# Antibody Fv variants against an alphaproteobacterial nuclease

The target is a nuclease from Alphaproteobacteria, or possibly one domain of it.

Target sequence: MNLALALLAALSLTVTDGDTVRLGDERIRLIGVDTPEVRRPKCKAEKMLGDRATIYVKARLATAKDVQINRDGVDRYGRTLAHVVLDGEDLGKALIDAGLGMEYYGGRRGWKWC

Starting Fv, numbered sequentially along each chain: VH: EVQLQESGPSLVKPSQTLSLTCSVTGDSVTSGYWSWIRKFPGNKLEYMGYINFNGDTYYHPSLKSRISITRDTSKNQYYLQLNSVTTEDTATYYCASARSGVWGAGTTVTVSS VL: DIVLTQSPATLSVTPGDSVSLSCRASQSVFDLLHWYQQKSHESPRLLIKYASTRQSGIPSRFSGSGSGTDFTLSINSVETEDFGMYFCQQVFDLPYTFGGGTKLEIK

Predicted starting complex, target first:
Amino acid sequence: MNLALALLAALSLTVTDGDTVRLGDERIRLIGVDTPEVRRPKCKAEKMLGDRATIYVKARLATAKDVQINRDGVDRYGRTLAHVVLDGEDLGKALIDAGLGMEYYGGRRGWKWC
Amino acid sequence: EVQLQESGPSLVKPSQTLSLTCSVTGDSVTSGYWSWIRKFPGNKLEYMGYINFNGDTYYHPSLKSRISITRDTSKNQYYLQLNSVTTEDTATYYCASARSGVWGAGTTVTVSS
Amino acid sequence: DIVLTQSPATLSVTPGDSVSLSCRASQSVFDLLHWYQQKSHESPRLLIKYASTRQSGIPSRFSGSGSGTDFTLSINSVETEDFGMYFCQQVFDLPYTFGGGTKLEIK
């Protein structure tokens, strides 16, 4: 049995919002992307874009064949920092390419969703 | 290799319940999303719903009052139940894996007196 | 529901021709669009996932392009086994929906 297939068969991700997913109790923050807030949005446009980003991630996870989580650290809130790769494509990059997220590696944000 | 096979009756009378089984090999019904889709005469496809890894279900709004999707993880099977059928439910029914993109062979169900 | 409109409804060609099949969505589905082939008395076969990613085992003469609302399935040099129905499916928003299909038939 291929070890990578055994690990992928155990992965069942749920979605919190566009840049945050869960594997059971593990909260996973996507590296390299920021998406609009859905819980406390600053405006209607942020809420709408955040809802679309959340739907996009749910749809990608529902139809992905191969899911790989490349963990790289933990943030100060206890979330695992990771790249989530779906069928060979980084989910953070997919969000950015779709216009549902901005490139982000921490620090000051240079954009506004409103 | 993922394989899906539908089984159940080919003829059902109006007002009865249609019950179909999808038998899955090569993957586990406890992982990913497992769908039912039907193809009407005239080649129109309709996504009916799914059951996922958590046992959560989605049902097409037009079917929500009549449809149930369940699974038996020990048999690696999932099921479609469609209550109160009419002739408009005559179709070929497919089960499908969202993860692999693989569909079963399909089973044609005729609803007729 | 997101409506997918496929055109043309029927496409008559000679083996060796190159063809393009269109799928247009009533709203953006981003890249969340799949293409299927279905031959008579067979189940649908996934050709292209996520608009442009060819499924394992699908010949390289099949390719997909597009995003948002306009999508194309291209077949370079049609072979006799390619005749049949082609469907697009959006997997962005529930209920997931299918196009009405394009029949590819021999001229």

All structures and binding effects here are computed predictions, not experimental results.

## 1. VH F53D

What happens when VH F53, in CDR-H2, becomes aspartate?

The variant outperforms the starting design in silico and becomes the running best. The phenylalanine rests against target S12 and T14, whereas aspartate only grazes S12. Elsewhere, VL K49 gains contact with target T63. A small polar residue may suit these hydroxyl-bearing neighbours better than a ring.

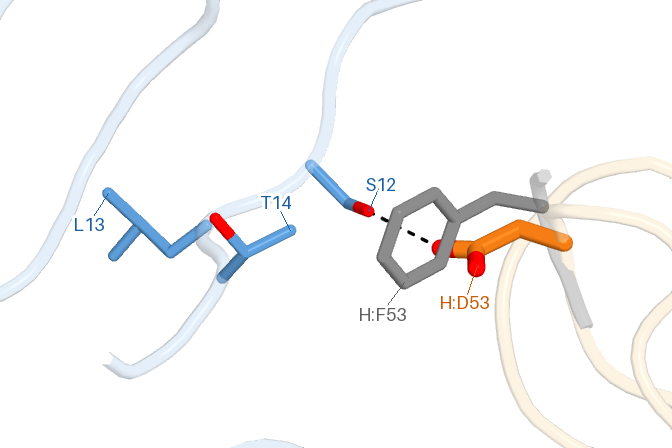
VH F53D beside target S12, L13 and T14, with the old side chain gray, the new one orange and target residues blue. Dashes in these pictures mark polar contacts in a single prediction; the text goes by what most predictions agree on, which may be fewer bonds.

## 2. VH R99E

How does reversing the charge at VH R99, in CDR-H3, play out?

It underperforms the running best by a wide margin in silico. The arginine skims target A62, T63, A64 and K65; with glutamate, the complex cannot be modelled reliably. An acid near target K65 might look attractive, so simple charge pairing does not explain this.

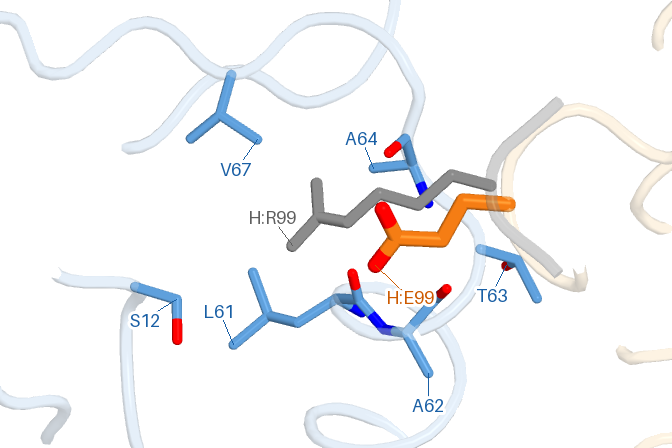
VH R99E, overlaid on the earlier design's pose, with target S12, L61, A62, T63, A64 and V67.

## 3. VH R99K

What if VH R99 becomes lysine, keeping its charge?

In silico, this variant underperforms the running best. Lysine lies against target K65, which arginine only brushes, but VL D31 loses its salt bridge to target R60. That loss may outweigh the closer local fit.

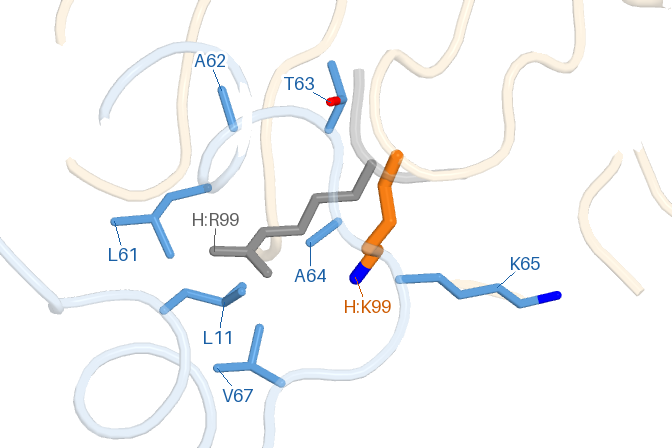
VH R99K with target L11, the L61 to K65 stretch and V67.

## 4. VL L32F

What does phenylalanine do in place of VL L32, in CDR-L1?

The variant heavily underperforms in silico. Leucine nestles against Y56 and R60 on a target helix, while phenylalanine yields no dependable binding model. Both are hydrophobic, so the larger, rigid ring probably fits the space poorly.

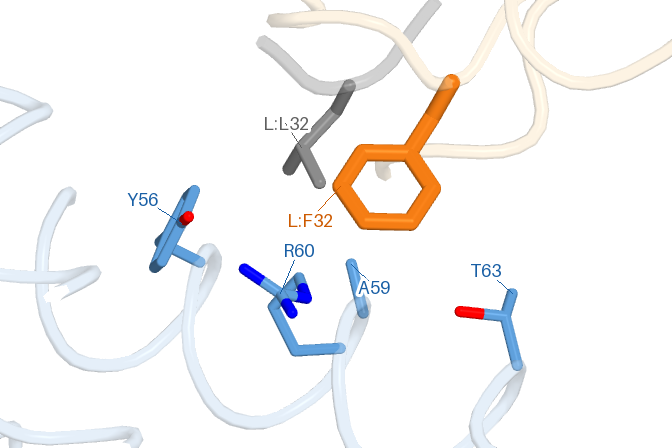
VL L32F with target Y56, A59, R60 and T63.

## 5. VL V91P

How does proline fare at VL V91, in CDR-L3?

It is about level with the running best in silico and is not kept. Valine grazes target A59, and proline lightly meets both A59 and T63, while VL Y50 loses its hydrogen bond to the target R60 backbone. Either compact, nonpolar residue seems tolerable.

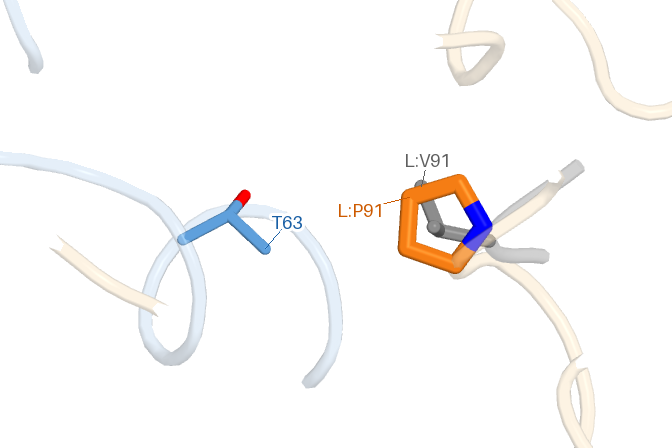
VL V91P beside target T63.

## 6. VH R99P and VL F30L

What follows from combining VH R99P with VL F30L, in CDR-L1?

Together they underperform badly in silico, leaving the Fv's placement uncertain. The variant gives up arginine's light contact with target A62 through K65, and the ring that covers target Y56, A98 and L100. The cost cannot be assigned to either change alone.

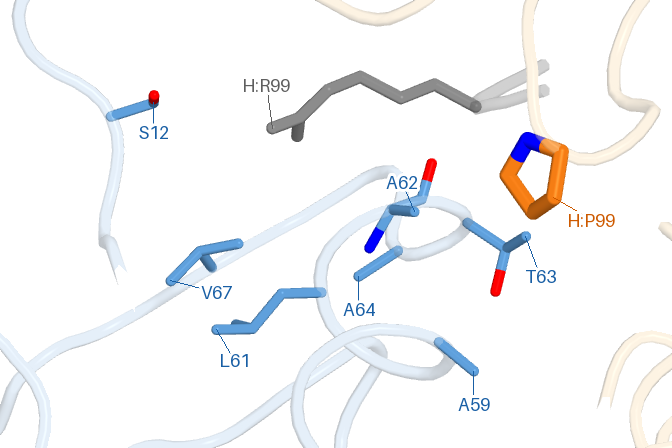
VH R99P, overlaid on the earlier design's pose, with target S12, A59, L61 to A64 and V67.

## 7. VH R99K and VL V91P

What happens when VH R99K and VL V91P are made together?

The pair outperforms the running best in silico, and both changes join VH F53D in the new running best. Lysine again leans on target K65, and proline brushes target A59 and T63. VL K49 loses contact with target T63, and VL Y50 its hydrogen bond to the target R60 backbone.

Neither change helps alone, so the benefit appears to depend on the combination. Unlike in variant 3, the salt bridge from VL D31 is not lost, though that does not fully explain the gain.

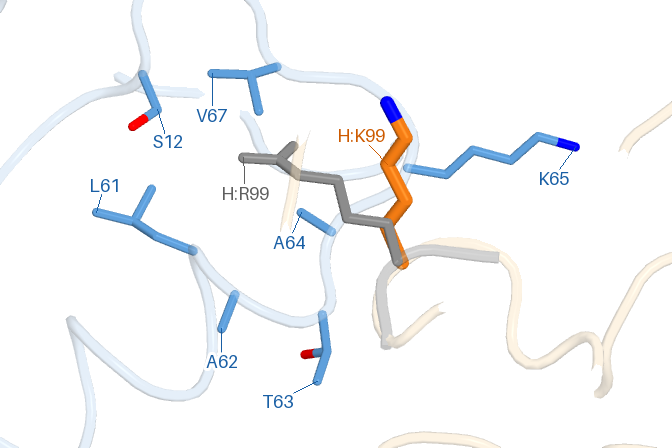
VH R99K with target S12, L61 to K65 and V67.

## 8. VL F30I

How does isoleucine compare with phenylalanine at VL position 30?

Isoleucine underperforms by a long way in silico, giving no trustworthy model of the complex. The ring now spans target R52, Y56, A98 and L100. A smaller, branched side chain probably cannot cover that patch, despite being hydrophobic.

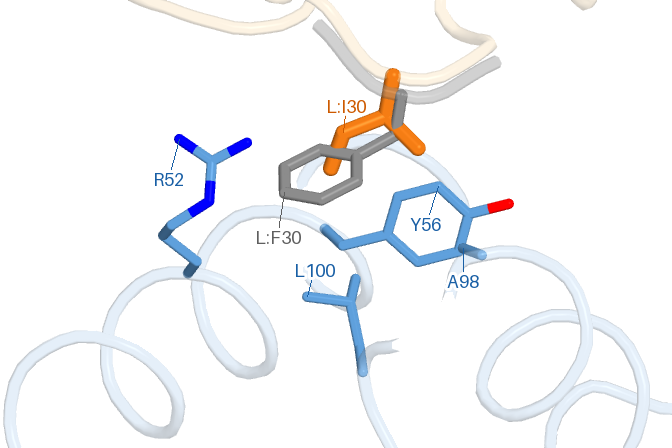
VL F30I with target R52, Y56, A98 and L100.

## 9. VH Y33F and VH K99R

What comes of pairing VH Y33F, in CDR-H1, with the reversion VH K99R?

This combination underperforms the running best in silico. Either ring sits against target A62, and arginine reaches target A64 as well as the K65 that lysine meets. The contacts offer no clear cause. The result echoes the advantage of variant 7 over variant 5, but the missing hydroxyl could also matter.

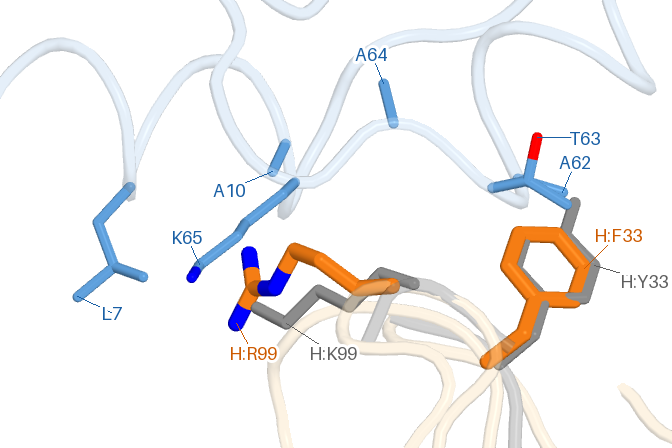
VH K99R and VH Y33F with target L7, A10 and A62 to K65.

## 10. VL F30I and VL P91S

How does VL F30I behave alongside VL P91S?

In silico the variant underperforms severely, and its binding mode is unresolved. Isoleucine replaces the ring over target R52, Y56, A98 and L100, while serine replaces the proline grazing target A59 and T63. Since VL F30I alone is also very costly, little can be concluded about serine.

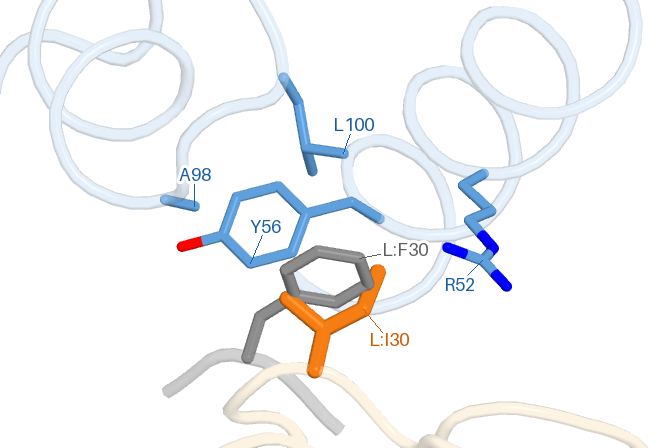
VL F30I among target R52, Y56, A98 and L100.

## 11. VH D53N

What is the effect of swapping VH D53 for its amide, asparagine?

The change underperforms in silico. Aspartate only just reaches target S12, whereas asparagine rests on target L11 and hydrogen-bonds to its backbone. Added contact brings no predicted benefit, which suggests that the negative charge may matter more.

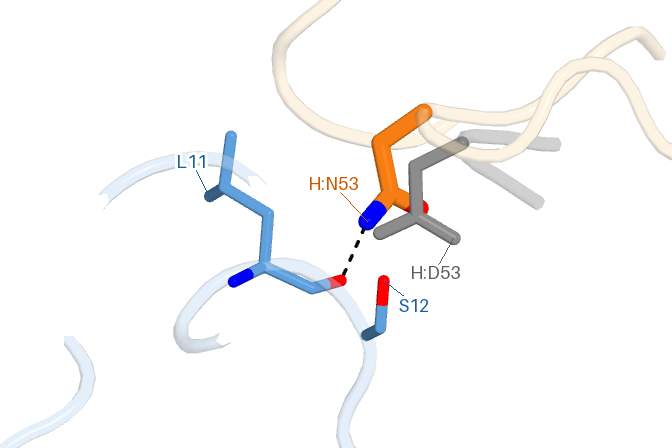
VH D53N beside target L11 and S12.

## 12. VH D53H

And how does histidine do in place of VH D53?

Histidine also underperforms the running best in silico. Like asparagine, it trades a slight touch on target S12 for contact with target L11 and a hydrogen bond to that residue's backbone. Aspartate's lead over phenylalanine, asparagine and histidine fits a preference for an acid, although no salt bridge accounts for it.

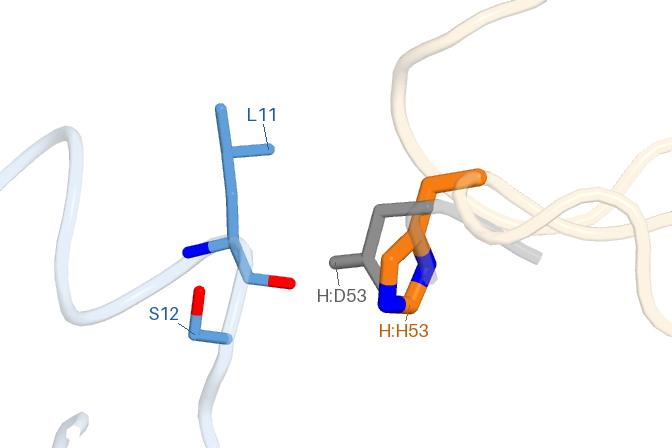
VH D53H next to target L11 and S12.

## 13. VL F30D

What happens with aspartate at VL F30?

The variant greatly underperforms in silico, with no convincing bound arrangement. An acid could in principle pair with target R52, but the ring also covers target Y56, A98 and L100, a largely nonpolar surface. As with isoleucine, losing that broad coverage is the likely cause.

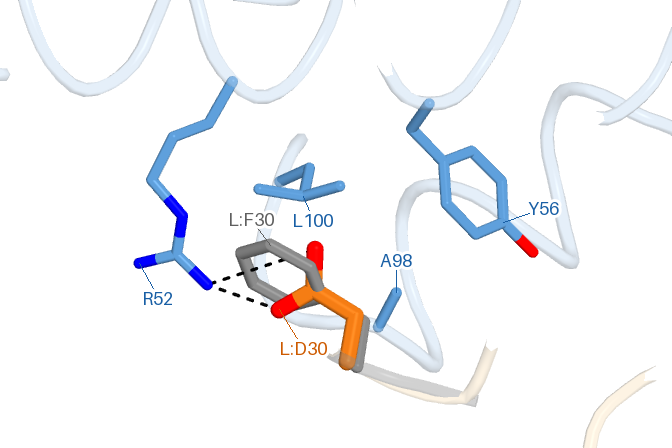
VL F30D with target R52, Y56, A98 and L100.

## 14. VH Y33K and VH K99M

How do VH Y33K and VH K99M fare together?

They underperform sharply in silico, and the Fv cannot be placed with confidence. A flexible, charged chain replaces the ring against target A62, and a neutral one replaces the lysine against target K65. Either change, or both, could be responsible.

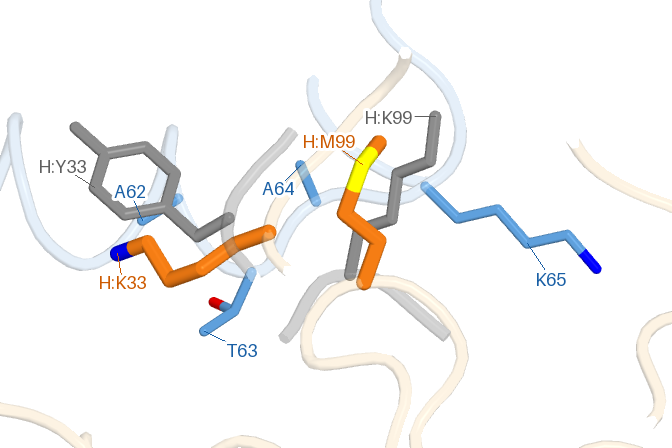
VH K99M and VH Y33K with target A62, T63, A64 and K65.

## 15. VH A98L

What does enlarging VH A98, in CDR-H3, to leucine do?

Leucine outperforms the running best in silico and is kept. Alanine hardly reaches target A62 and T63, whereas leucine fits against both, probably filling spare room. Meanwhile, VH K99 gains contact with target T63, VL Y50 hydrogen-bonds to that threonine's backbone, and VL D93 meets target I55.

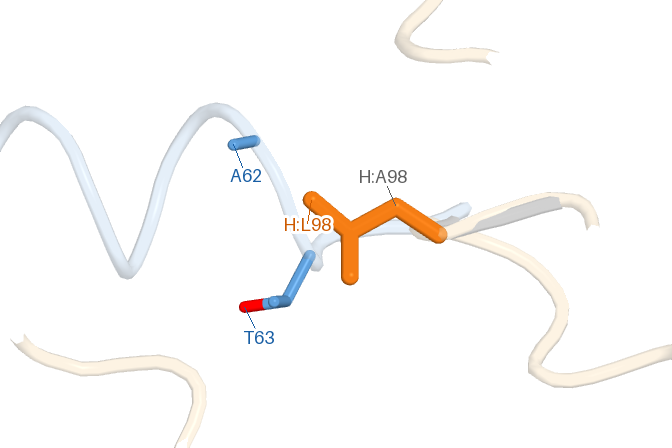
VH A98L beside target A62 and T63.

## What this target wants from a binder

Variant 15 is the best overall, carrying VH F53D, VH A98L, VH R99K and VL V91P. It far outperforms the starting design in silico, and its interface is predicted with confidence.

Final sequence: VH: EVQLQESGPSLVKPSQTLSLTCSVTGDSVTSGYWSWIRKFPGNKLEYMGYINDNGDTYYHPSLKSRISITRDTSKNQYYLQLNSVTTEDTATYYCASLKSGVWGAGTTVTVSS VL: DIVLTQSPATLSVTPGDSVSLSCRASQSVFDLLHWYQQKSHESPRLLIKYASTRQSGIPSRFSGSGSGTDFTLSINSVETEDFGMYFCQQPFDLPYTFGGGTKLEIK

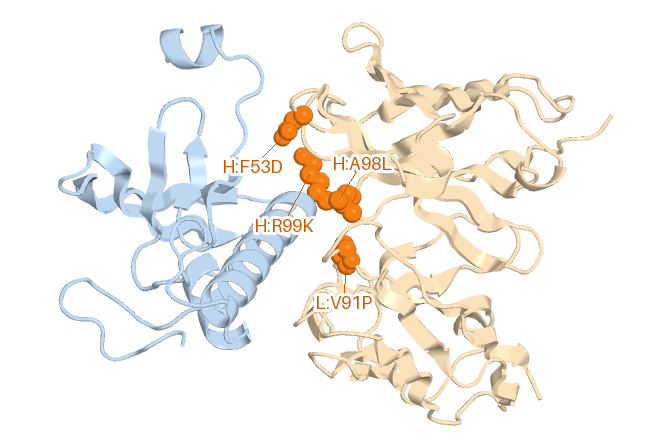
The whole final complex, with the target pale blue, the binder pale orange and side chains that differ from the start as orange spheres.

The interface centres on the target helix bearing R52 through T63. The predictions favor an aromatic ring at VL F30, across target R52, Y56, A98 and L100, and a modest aliphatic side chain at VL L32, against target Y56, A59 and R60. At the helix end they favor hydrophobic bulk at VH L98, against target A62 and T63. Lysine at VH position 99 is preferred when paired with VL P91, and aspartate at VH position 53 despite its scant contact.

Other contacts are modelled but never tested individually. VL D31 hydrogen-bonds to target Y56 and forms a salt bridge with target R60, while VL K49 and VL Y50 hydrogen-bond to target T63. VL F92 and VL D93 meet target I55, and VH Y33 rests on target A62.

The predictions argue against shrinking VL F30, putting phenylalanine at VL position 32, placing glutamate at VH position 99, or replacing VH D53 just to add contact.